# A minibinder against Haemonchus fatty-acid and retinol-binding protein 1

The target was fatty-acid and retinol-binding protein 1 of the parasitic nematode Haemonchus, possibly a single domain of it. The site was mostly helical, mixing aliphatic and aromatic side chains with charged ones.

Target sequence: MPKEAKNYLNSLSKTDKAAIMEIAKNFAKYRSEEEALAALKAKAPELGDRIEKYRQNIQTRIGALGPEAKKYANDLVAMARKIHVSIADGKKLTAADLKNSVQQEVDRYQGLSEQAKRELRMQFPIIHSFVKGKN

Starting 94-residue binder: MSLIEEFIEDLKKLKKKLEKEKEDEEAQELADIVETFIEVAEEAKKKGDKKEERKTIKNVLLLLGELMFLFANSNPTVNKIIKNSDIFKKAFGQ

Predicted structure:
């Protein structure tokens, strides 16, 4: 039961929700996450700007990595984009395909230097959950 | 329980956990977005077309995955909720 009387009144408007519904229903039709975000910004400018701010934060964190860690992070972004493009092109992806892709990136992480691993864990705590939770 | 019904339940569980973080603006925003995903999935279920249900699950899961990555890397509270969620465990766990 949400409470909206706290320190911040930042709930989604009816227009925001309609934009999200349309983007979600058609997400695989966009050829990239950038295209999907542009569509969101056109329909819900304030929400789109907030999502773009989150994306900018990710890029700043990637920029703070040393070369080895940065390459790995950029490779992850490239993989995510490749998956998105495959779906937009009409290819079927199974749960097994996704798990295999994730496992490949976990394996590549294990081959990184300890310094690169530390940098990645510092900037992207969720990576720790991926590599530790390969159970 | 059907695949779409299980997906909706997983989304509802995630939403509920996010809503408990009353003072975290980002958690509340993601909870509202997840509620909208629930509405999309319920609409697909109501139509009864299994092809449409499968398409909806894939679209929502892809978009949710991108949002989870964005929020989890910028917010430790949201990170903890996401990594312990059934959706995350089913996608990336054993």
């Amino acid at each position: 039961m949400p409470k909206e009387a706290k320190n911040y009144l930042n709930s989604l408007s009816k227009t925001d929700k309609a934009a999200i519904m349309e983007i979600a229903k058609n997400f695989a039709k966009y050829r990239s996450e950038e295209e999907a975000l542009a569509a969101l910004k056109a329909k819900a400018p304030e929400l789109g700007d907030r999502i773009e701010k989150y994306r900018q934060n990710i890029q700043t964190r990637i920029g703070a990595l040393g070369p080895e860690a940065k390459k790995y992070a950029n490779d992850l972004v490239a993989m995510a984009r490749k998956i998105h493009v495959s779906i937009a092109d009409g290819k079927k992806l199974t749960a097994a395909d996704l798990k295999n892709s994730v496992q490949q990136e976990v394996d590549r992480y294990q081959g990184l230097s300890e310094q690169a691993k530390r940098e990645l864990r510092m900037q992207f705590p969720i990576i720790h959950s991926f590599v530790k939770g390969k159970n | 329980m059907s695949l779409i019904e299980e997906f909706i339940e997983d989304l509802k569980k995630l939403k509920k956990k996010l809503e408990k973080e009353k003072e975290d603006e980002e958690a509340q925003e993601l909870a509202d977005i997840v509620e909208t995903f629930i509405e999309v999935a319920e609409e697909a279920k109501k139509k009864g077309d299994k092809k449409e249900e499968r398409k909806t699950i894939k679209n929502v899961l892809l978009l949710l995955g991108e949002l989870m990555f964005l929020f989890a890397n910028s917010n430790p509270t949201v990170n903890k909720i996401i990594k312990n969620s059934d959706i995350f465990k089913k996608a990336f766990g054993q």

All structures and outcomes here were computed rather than measured, and real binding may differ. Each trial made substitutions in the binder and was compared with the best design so far.

## The binder's tail and second helix

The first trial, p.Gln94Ile, altered the terminal residue, which lay against target Asn135. The result was superior by the score and was carried forward. Ile94 rested on target Gly133, and binder Phe88 gained contact with target Ile126. A nonpolar tail may have settled this end of the interface.

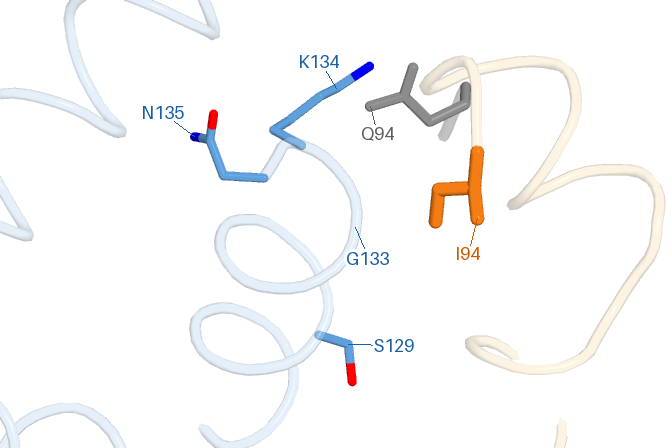
The p.Gln94Ile substitution near target Gly133 and Asn135, with the old side chain gray, the new one orange and target residues blue. Only one of the repeated predictions is pictured each time, with dashes for its possible hydrogen bonds; only those that persist from model to model count as bonds in the text.

Next, p.Glu39Gln neutralized a residue that only grazed target Met21. It proved inferior and was dropped. Glutamine grazed the same methionine, so contacts offered no explanation, although the lost charge may have mattered.

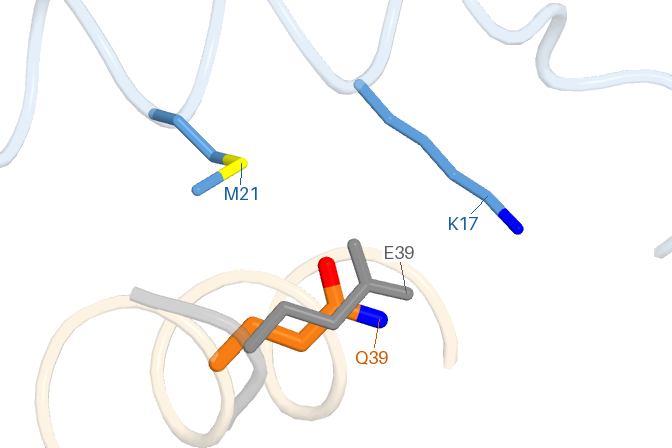
The p.Glu39Gln substitution near target Lys17 and Met21.

In p.Asp32Glu + p.Glu43Lys + p.Leu62Ile, the original residues respectively touched target Leu12, formed a salt bridge with target Lys25, and packed against target Phe27 and Ile87. The combination was inferior by the score and was discarded. No reliable pose emerged. Repulsion between binder Lys43 and target Lys25 was plausible, but no substitution was isolated.

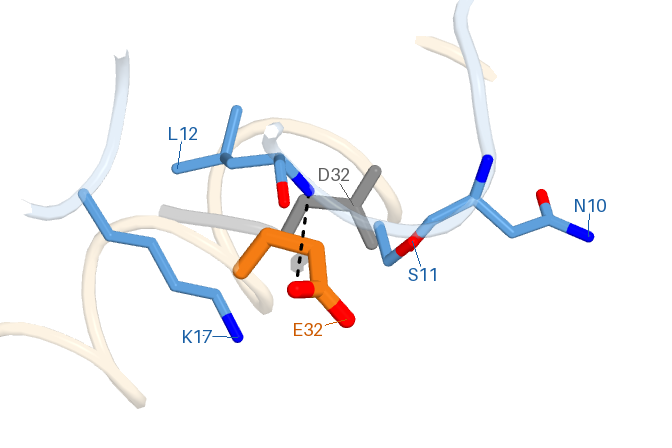
The p.Asp32Glu substitution near target Ser11, Leu12 and Lys17.

## The third helix and its neighbors

The substitution p.Leu63Met changed a residue nestled against target Ile23, Ala24 and Phe27. By the score it was superior, and it was retained. Methionine kept all these partners, while binder Leu67 and Phe71 reached target Ile51 and binder Phe69 left target Ile126. The flexible, unbranched side chain perhaps let the helix seat better.

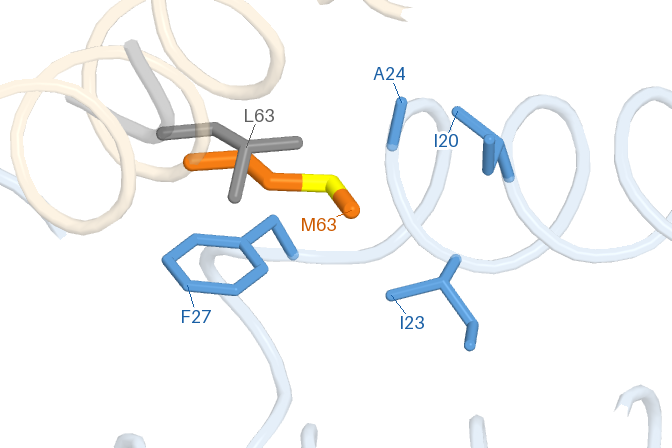
The p.Leu63Met substitution beside target Ile23, Ala24 and Phe27.

The trial p.Glu26Trp + p.Leu70Ile + p.Lys83Asn involved two residues on target Tyr54, with Leu70 also meeting target Arg55, and a lysine brushing target Ser129. This design was inferior and was set aside. Trp26 and Ile70 kept their partners and Asn83 hydrogen-bonded to Ser129. Binder Phe92 gained target Leu98, but binder Phe88 lost target Phe130, a possible cost attributable to no single substitution.

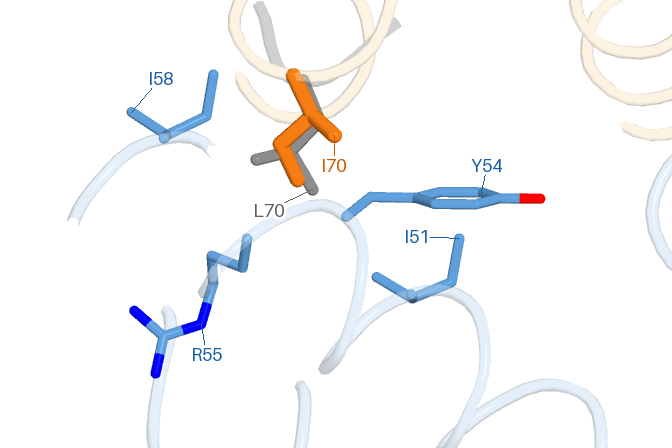
The p.Leu70Ile substitution among target Ile51, Tyr54, Arg55 and Ile58.

Three charges were reversed in p.Glu25Lys + p.Lys55Glu + p.Glu66Lys. Binder Glu25 had hydrogen-bonded to target Asn10, Lys55 lay near target Lys29, and Glu66 touched target Phe27 and the like-charged Glu33. The score rated the set superior, and all three were kept. Binder Lys25 and Glu55 made no stable contacts, whereas Lys66 stayed on Phe27, formed a salt bridge with Glu33 and hydrogen-bonded to target His84. Turning repulsion into attraction was the likeliest benefit, although the substitutions were not tested separately.

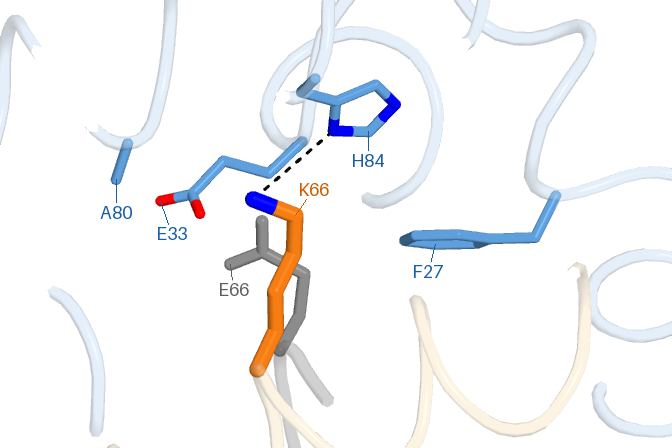
The p.Glu66Lys substitution beside target Phe27, Glu33 and His84.

With p.Leu62Lys, a charge replaced the leucine packed against target Phe27, His84 and Ile87. The variant was markedly inferior and was rejected. It had no dependable pose, probably because this largely nonpolar patch could not accommodate a charged group.

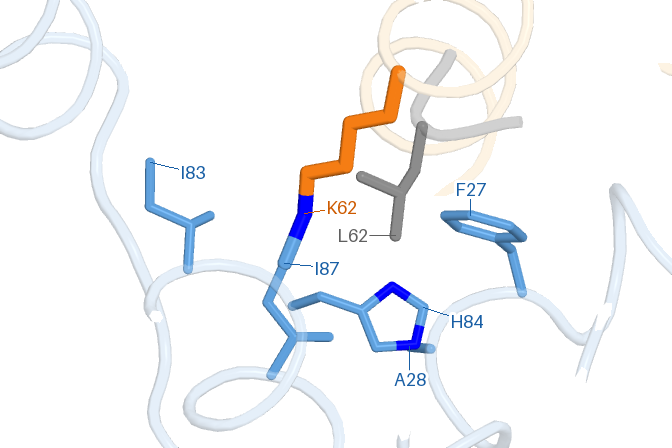
The p.Leu62Lys substitution near target Phe27, His84 and Ile87.

In p.Thr36Val + p.Phe71Tyr + p.Asn73Ser, the threonine had touched target Lys17, Ile20 and Met21, and the phenylalanine target Ile51 and Tyr54. The asparagine met target Ile58 and Phe124, its backbone hydrogen-bonding to target Arg61. The design was comparable by the score and was not adopted. Val36 kept its partners, Tyr71 lost Ile51, and Ser73 lost Phe124 but preserved the backbone bond. These modest chemical changes seemed tolerable together.

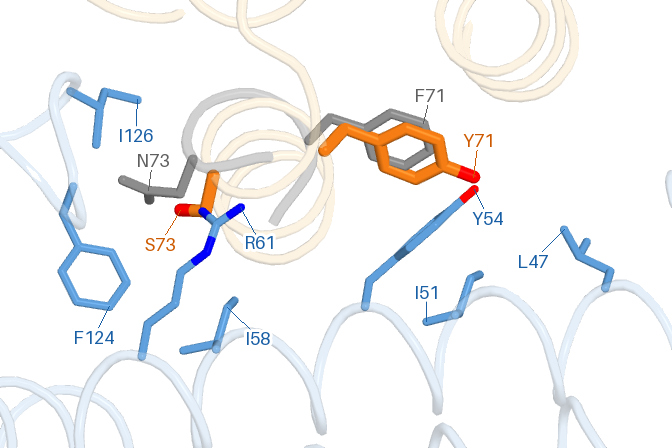
The p.Asn73Ser and p.Phe71Tyr substitutions near target Ile51, Tyr54, Ile58, Arg61 and Phe124.

## Polar positions and adjoining packing

Tried alone, p.Asp32Glu lengthened a side chain that touched target Leu12 and hydrogen-bonded to the backbone of target Ser11. It was inferior and was not kept. Glutamate retained the packing without the bond, suggesting that the shorter acid fitted this loop more readily.

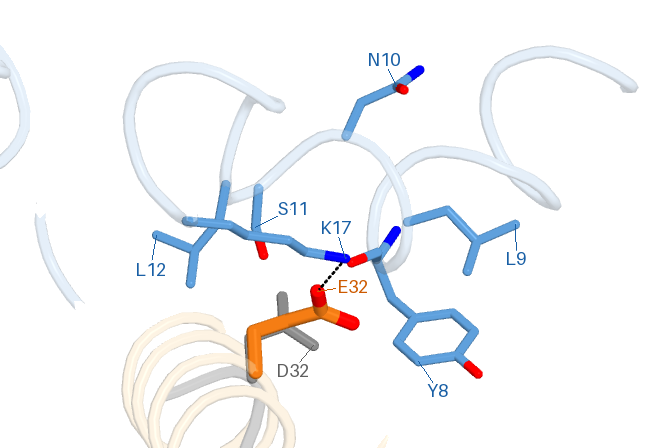
The p.Asp32Glu substitution beside target Asn10, Ser11 and Leu12.

The substitution p.Glu39Asp shortened the acid at the fringe of target Met21. The score was essentially unchanged, and glutamate stayed. Aspartate had no persistent target contact. Taken with the glutamine trial, this suggested that charge mattered more here than packing.

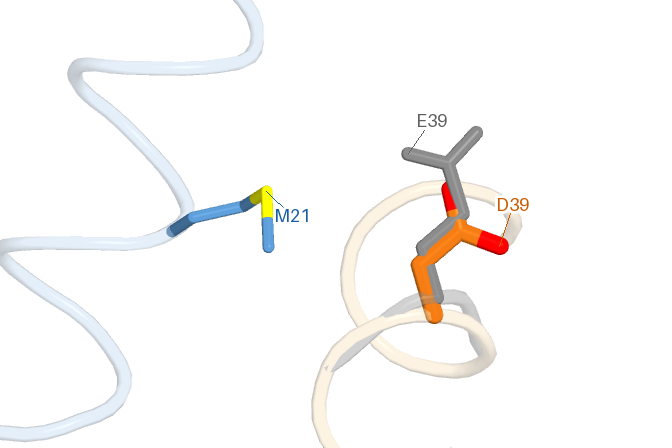
The p.Glu39Asp substitution near target Met21.

On its own, p.Asn73Ser revisited the residue contacting target Ile58, Arg61 and Phe124. It was equivalent by the score and was not carried forward. Serine lost Ile58 but kept Phe124 and the bond to Arg61, which came from the binder's backbone and presumably needed no particular side chain.

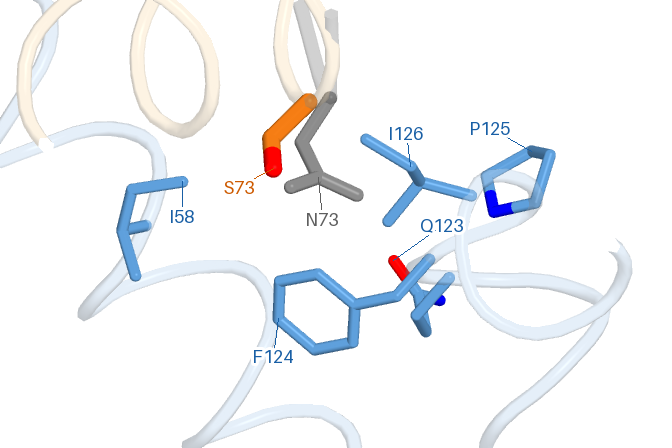
The p.Asn73Ser substitution near target Ile58, Phe124 and Ile126.

The combination p.Asp32Glu + p.Leu62Lys + p.Met63Phe altered the contacts with target Ser11 and Leu12, with Phe27, His84 and Ile87, and with Ile23, Ala24 and Phe27, respectively. It was far inferior and was abandoned. Glu32 did bond to the target loop's backbone this time, and Phe63 kept methionine's partners. Lys62, however, retained only Phe27, and binder Lys66 lost its packing on Phe27 and His84. Given its earlier result alone, Lys62 was the main suspect.

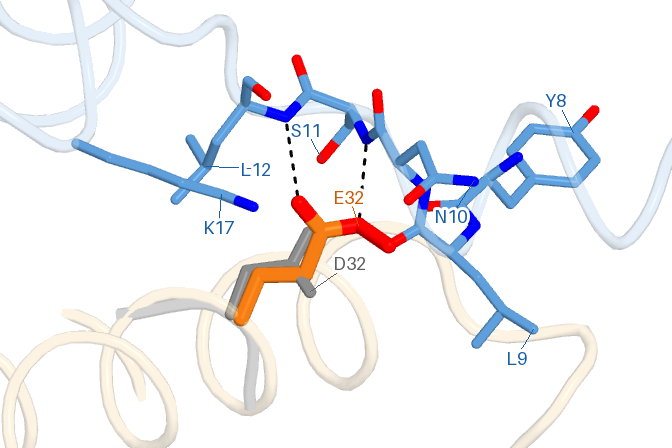
The p.Asp32Glu substitution near target Asn10, Ser11, Leu12 and Lys17.

## Nonpolar patches and the terminal region

The trial p.Phe37Tyr added a hydroxyl to a ring lying on target Ile20 and Ala24. The score placed it far below the best design so far, and phenylalanine remained. Both contacts persisted, although binder Asn59 lost its packing on target Lys25. Contacts scarcely explained so large a drop; the hydroxyl may have been crowded or buried without a partner.

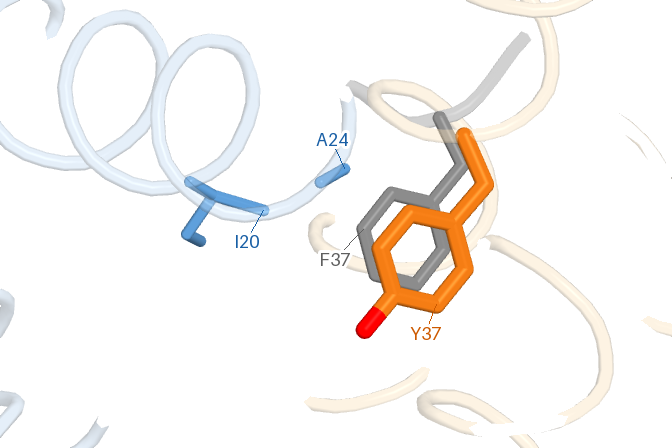
The p.Phe37Tyr substitution against target Ile20 and Ala24.

In p.Thr36Val + p.Phe71Tyr + p.Asn79Tyr, the residues on target Lys17, Ile20 and Met21 and on target Ile51 and Tyr54 changed again, now with an asparagine that skimmed target Pro125 and Ile126. This set was greatly inferior and was discarded. Val36 and Tyr71 behaved as before. Tyr79 packed against Ile126, while binder Phe69 and Phe88 lost that residue and Phe88 also lost target Phe130. Since the first two substitutions had been tolerated earlier, the bulky Tyr79 may have displaced useful packing.

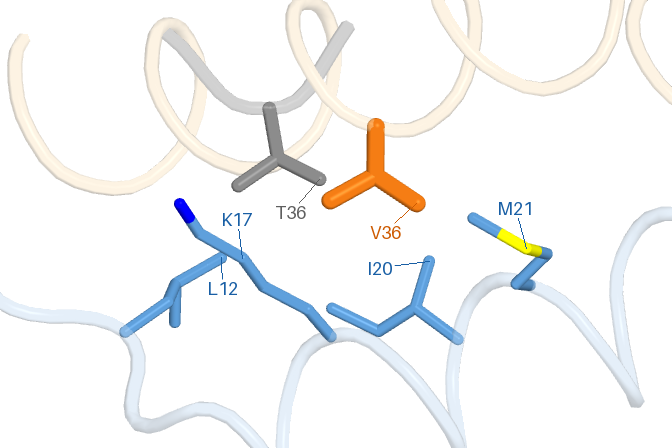
The p.Thr36Val substitution beside target Lys17, Ile20 and Met21.

With p.Ile94Asp, an acid replaced the terminal residue, which by then rested on target Phe130 and Lys134. It was inferior by the score, so isoleucine stayed. Aspartate made no lasting contact, consistent with a preference for a nonpolar tail.

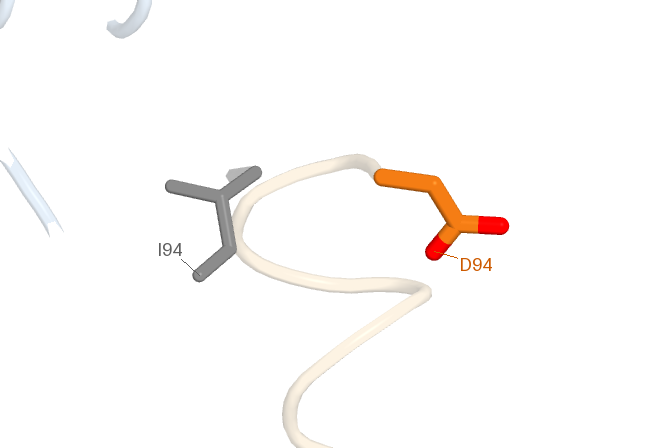
The p.Ile94Asp substitution, with the old binder laid onto the new pose and no target residue close enough to draw.

The substitution p.Ala91Gly removed a methyl group in marginal contact with target Leu98. An inferior score ruled it out. Glycine had no steady partner, and binder Phe88 lost target Phe130, perhaps because glycine loosened the fifth helix.

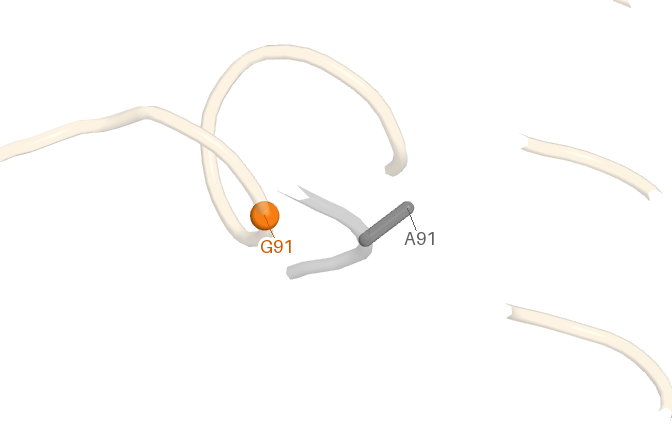
The p.Ala91Gly substitution, with no target residue close enough to draw.

## The salt bridges

The trial p.Glu29Lys reversed a charge that paired with target Arg50 and hydrogen-bonded to target Tyr54. It was substantially inferior and was rejected. Lysine lost both interactions and lay against Arg50, probably replacing attraction with repulsion.

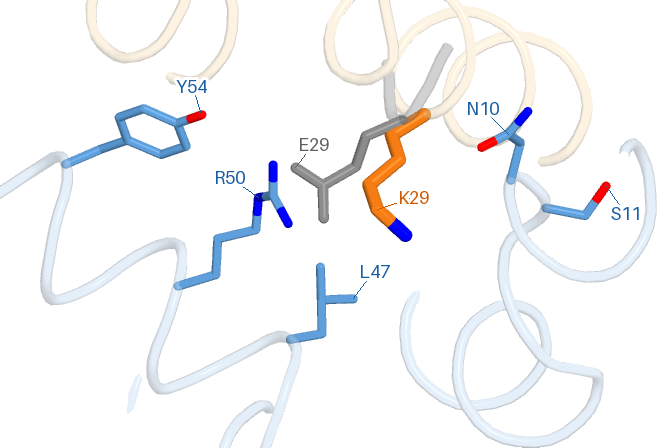
The p.Glu29Lys substitution near target Arg50 and Tyr54.

In p.Lys66Trp, an aromatic ring replaced the lysine engaging target Phe27, Glu33 and His84. By the score it was inferior, and lysine was kept. Tryptophan touched target Phe27, Glu33, Leu37 and Ile51, but the new packing apparently did not repay the lost salt bridge and hydrogen bond.

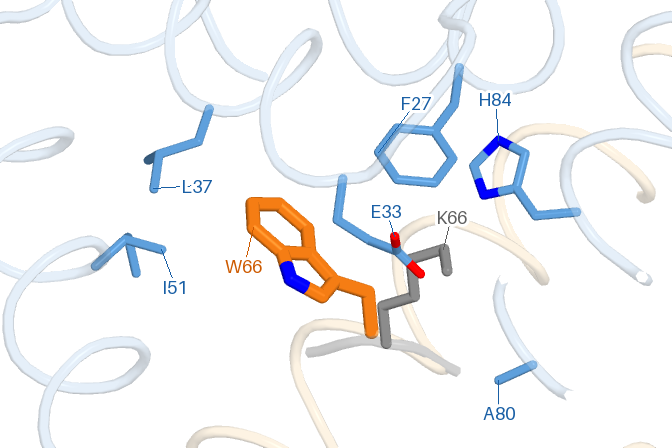
The p.Lys66Trp substitution among target Phe27, Glu33, Leu37, Ile51 and His84.

## What the target wants from a binder

The best design overall carried p.Glu25Lys + p.Lys55Glu + p.Leu63Met + p.Glu66Lys + p.Gln94Ile. It was far superior to the start by the score, with a confidently predicted interface.

Final sequence: MSLIEEFIEDLKKLKKKLEKEKEDKEAQELADIVETFIEVAEEAKKKGDKKEERETIKNVLLMLGKLMFLFANSNPTVNKIIKNSDIFKKAFGI

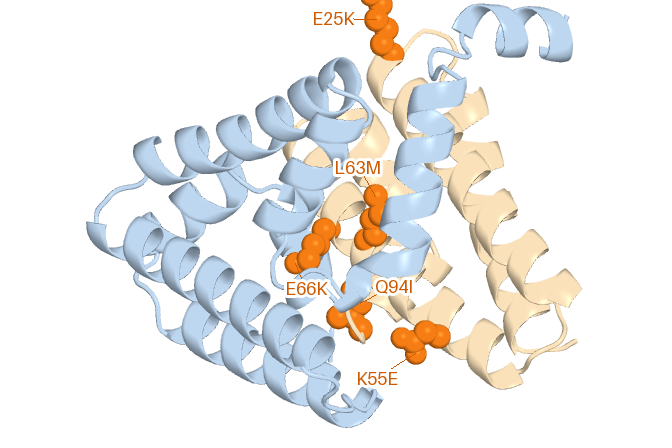
The final complex, with the target pale blue, the binder pale orange and side chains differing from the start as orange spheres.

The predictions favored nonpolar side chains at the center: binder Phe37 on target Ile20 and Ala24, Met63 on target Ile23, Ala24 and Phe27, and Leu62 on target Phe27, His84 and Ile87. Binder Leu70 and Phe71 covered target Tyr54, while Phe69, Phe88, Phe92 and Ile94 covered the patch around target Ile126 and Phe130.

Among polar contacts, they favored an acid at binder position 29 facing target Arg50, lysine at 66 facing target Glu33 and His84, and a short acid at 32 for the target's Ser11 backbone. Binder Glu43 paired with target Lys25 but was never varied alone. Position 39 accepted either acid, and 73 accepted serine.

The predictions disfavored charge at binder position 62 or 94, a hydroxyl on Phe37, lysine at 29, tryptophan at 66, glycine at 91 and, less certainly, bulk at 79. Added packing was no assurance of tighter predicted binding when it came at the expense of established contacts.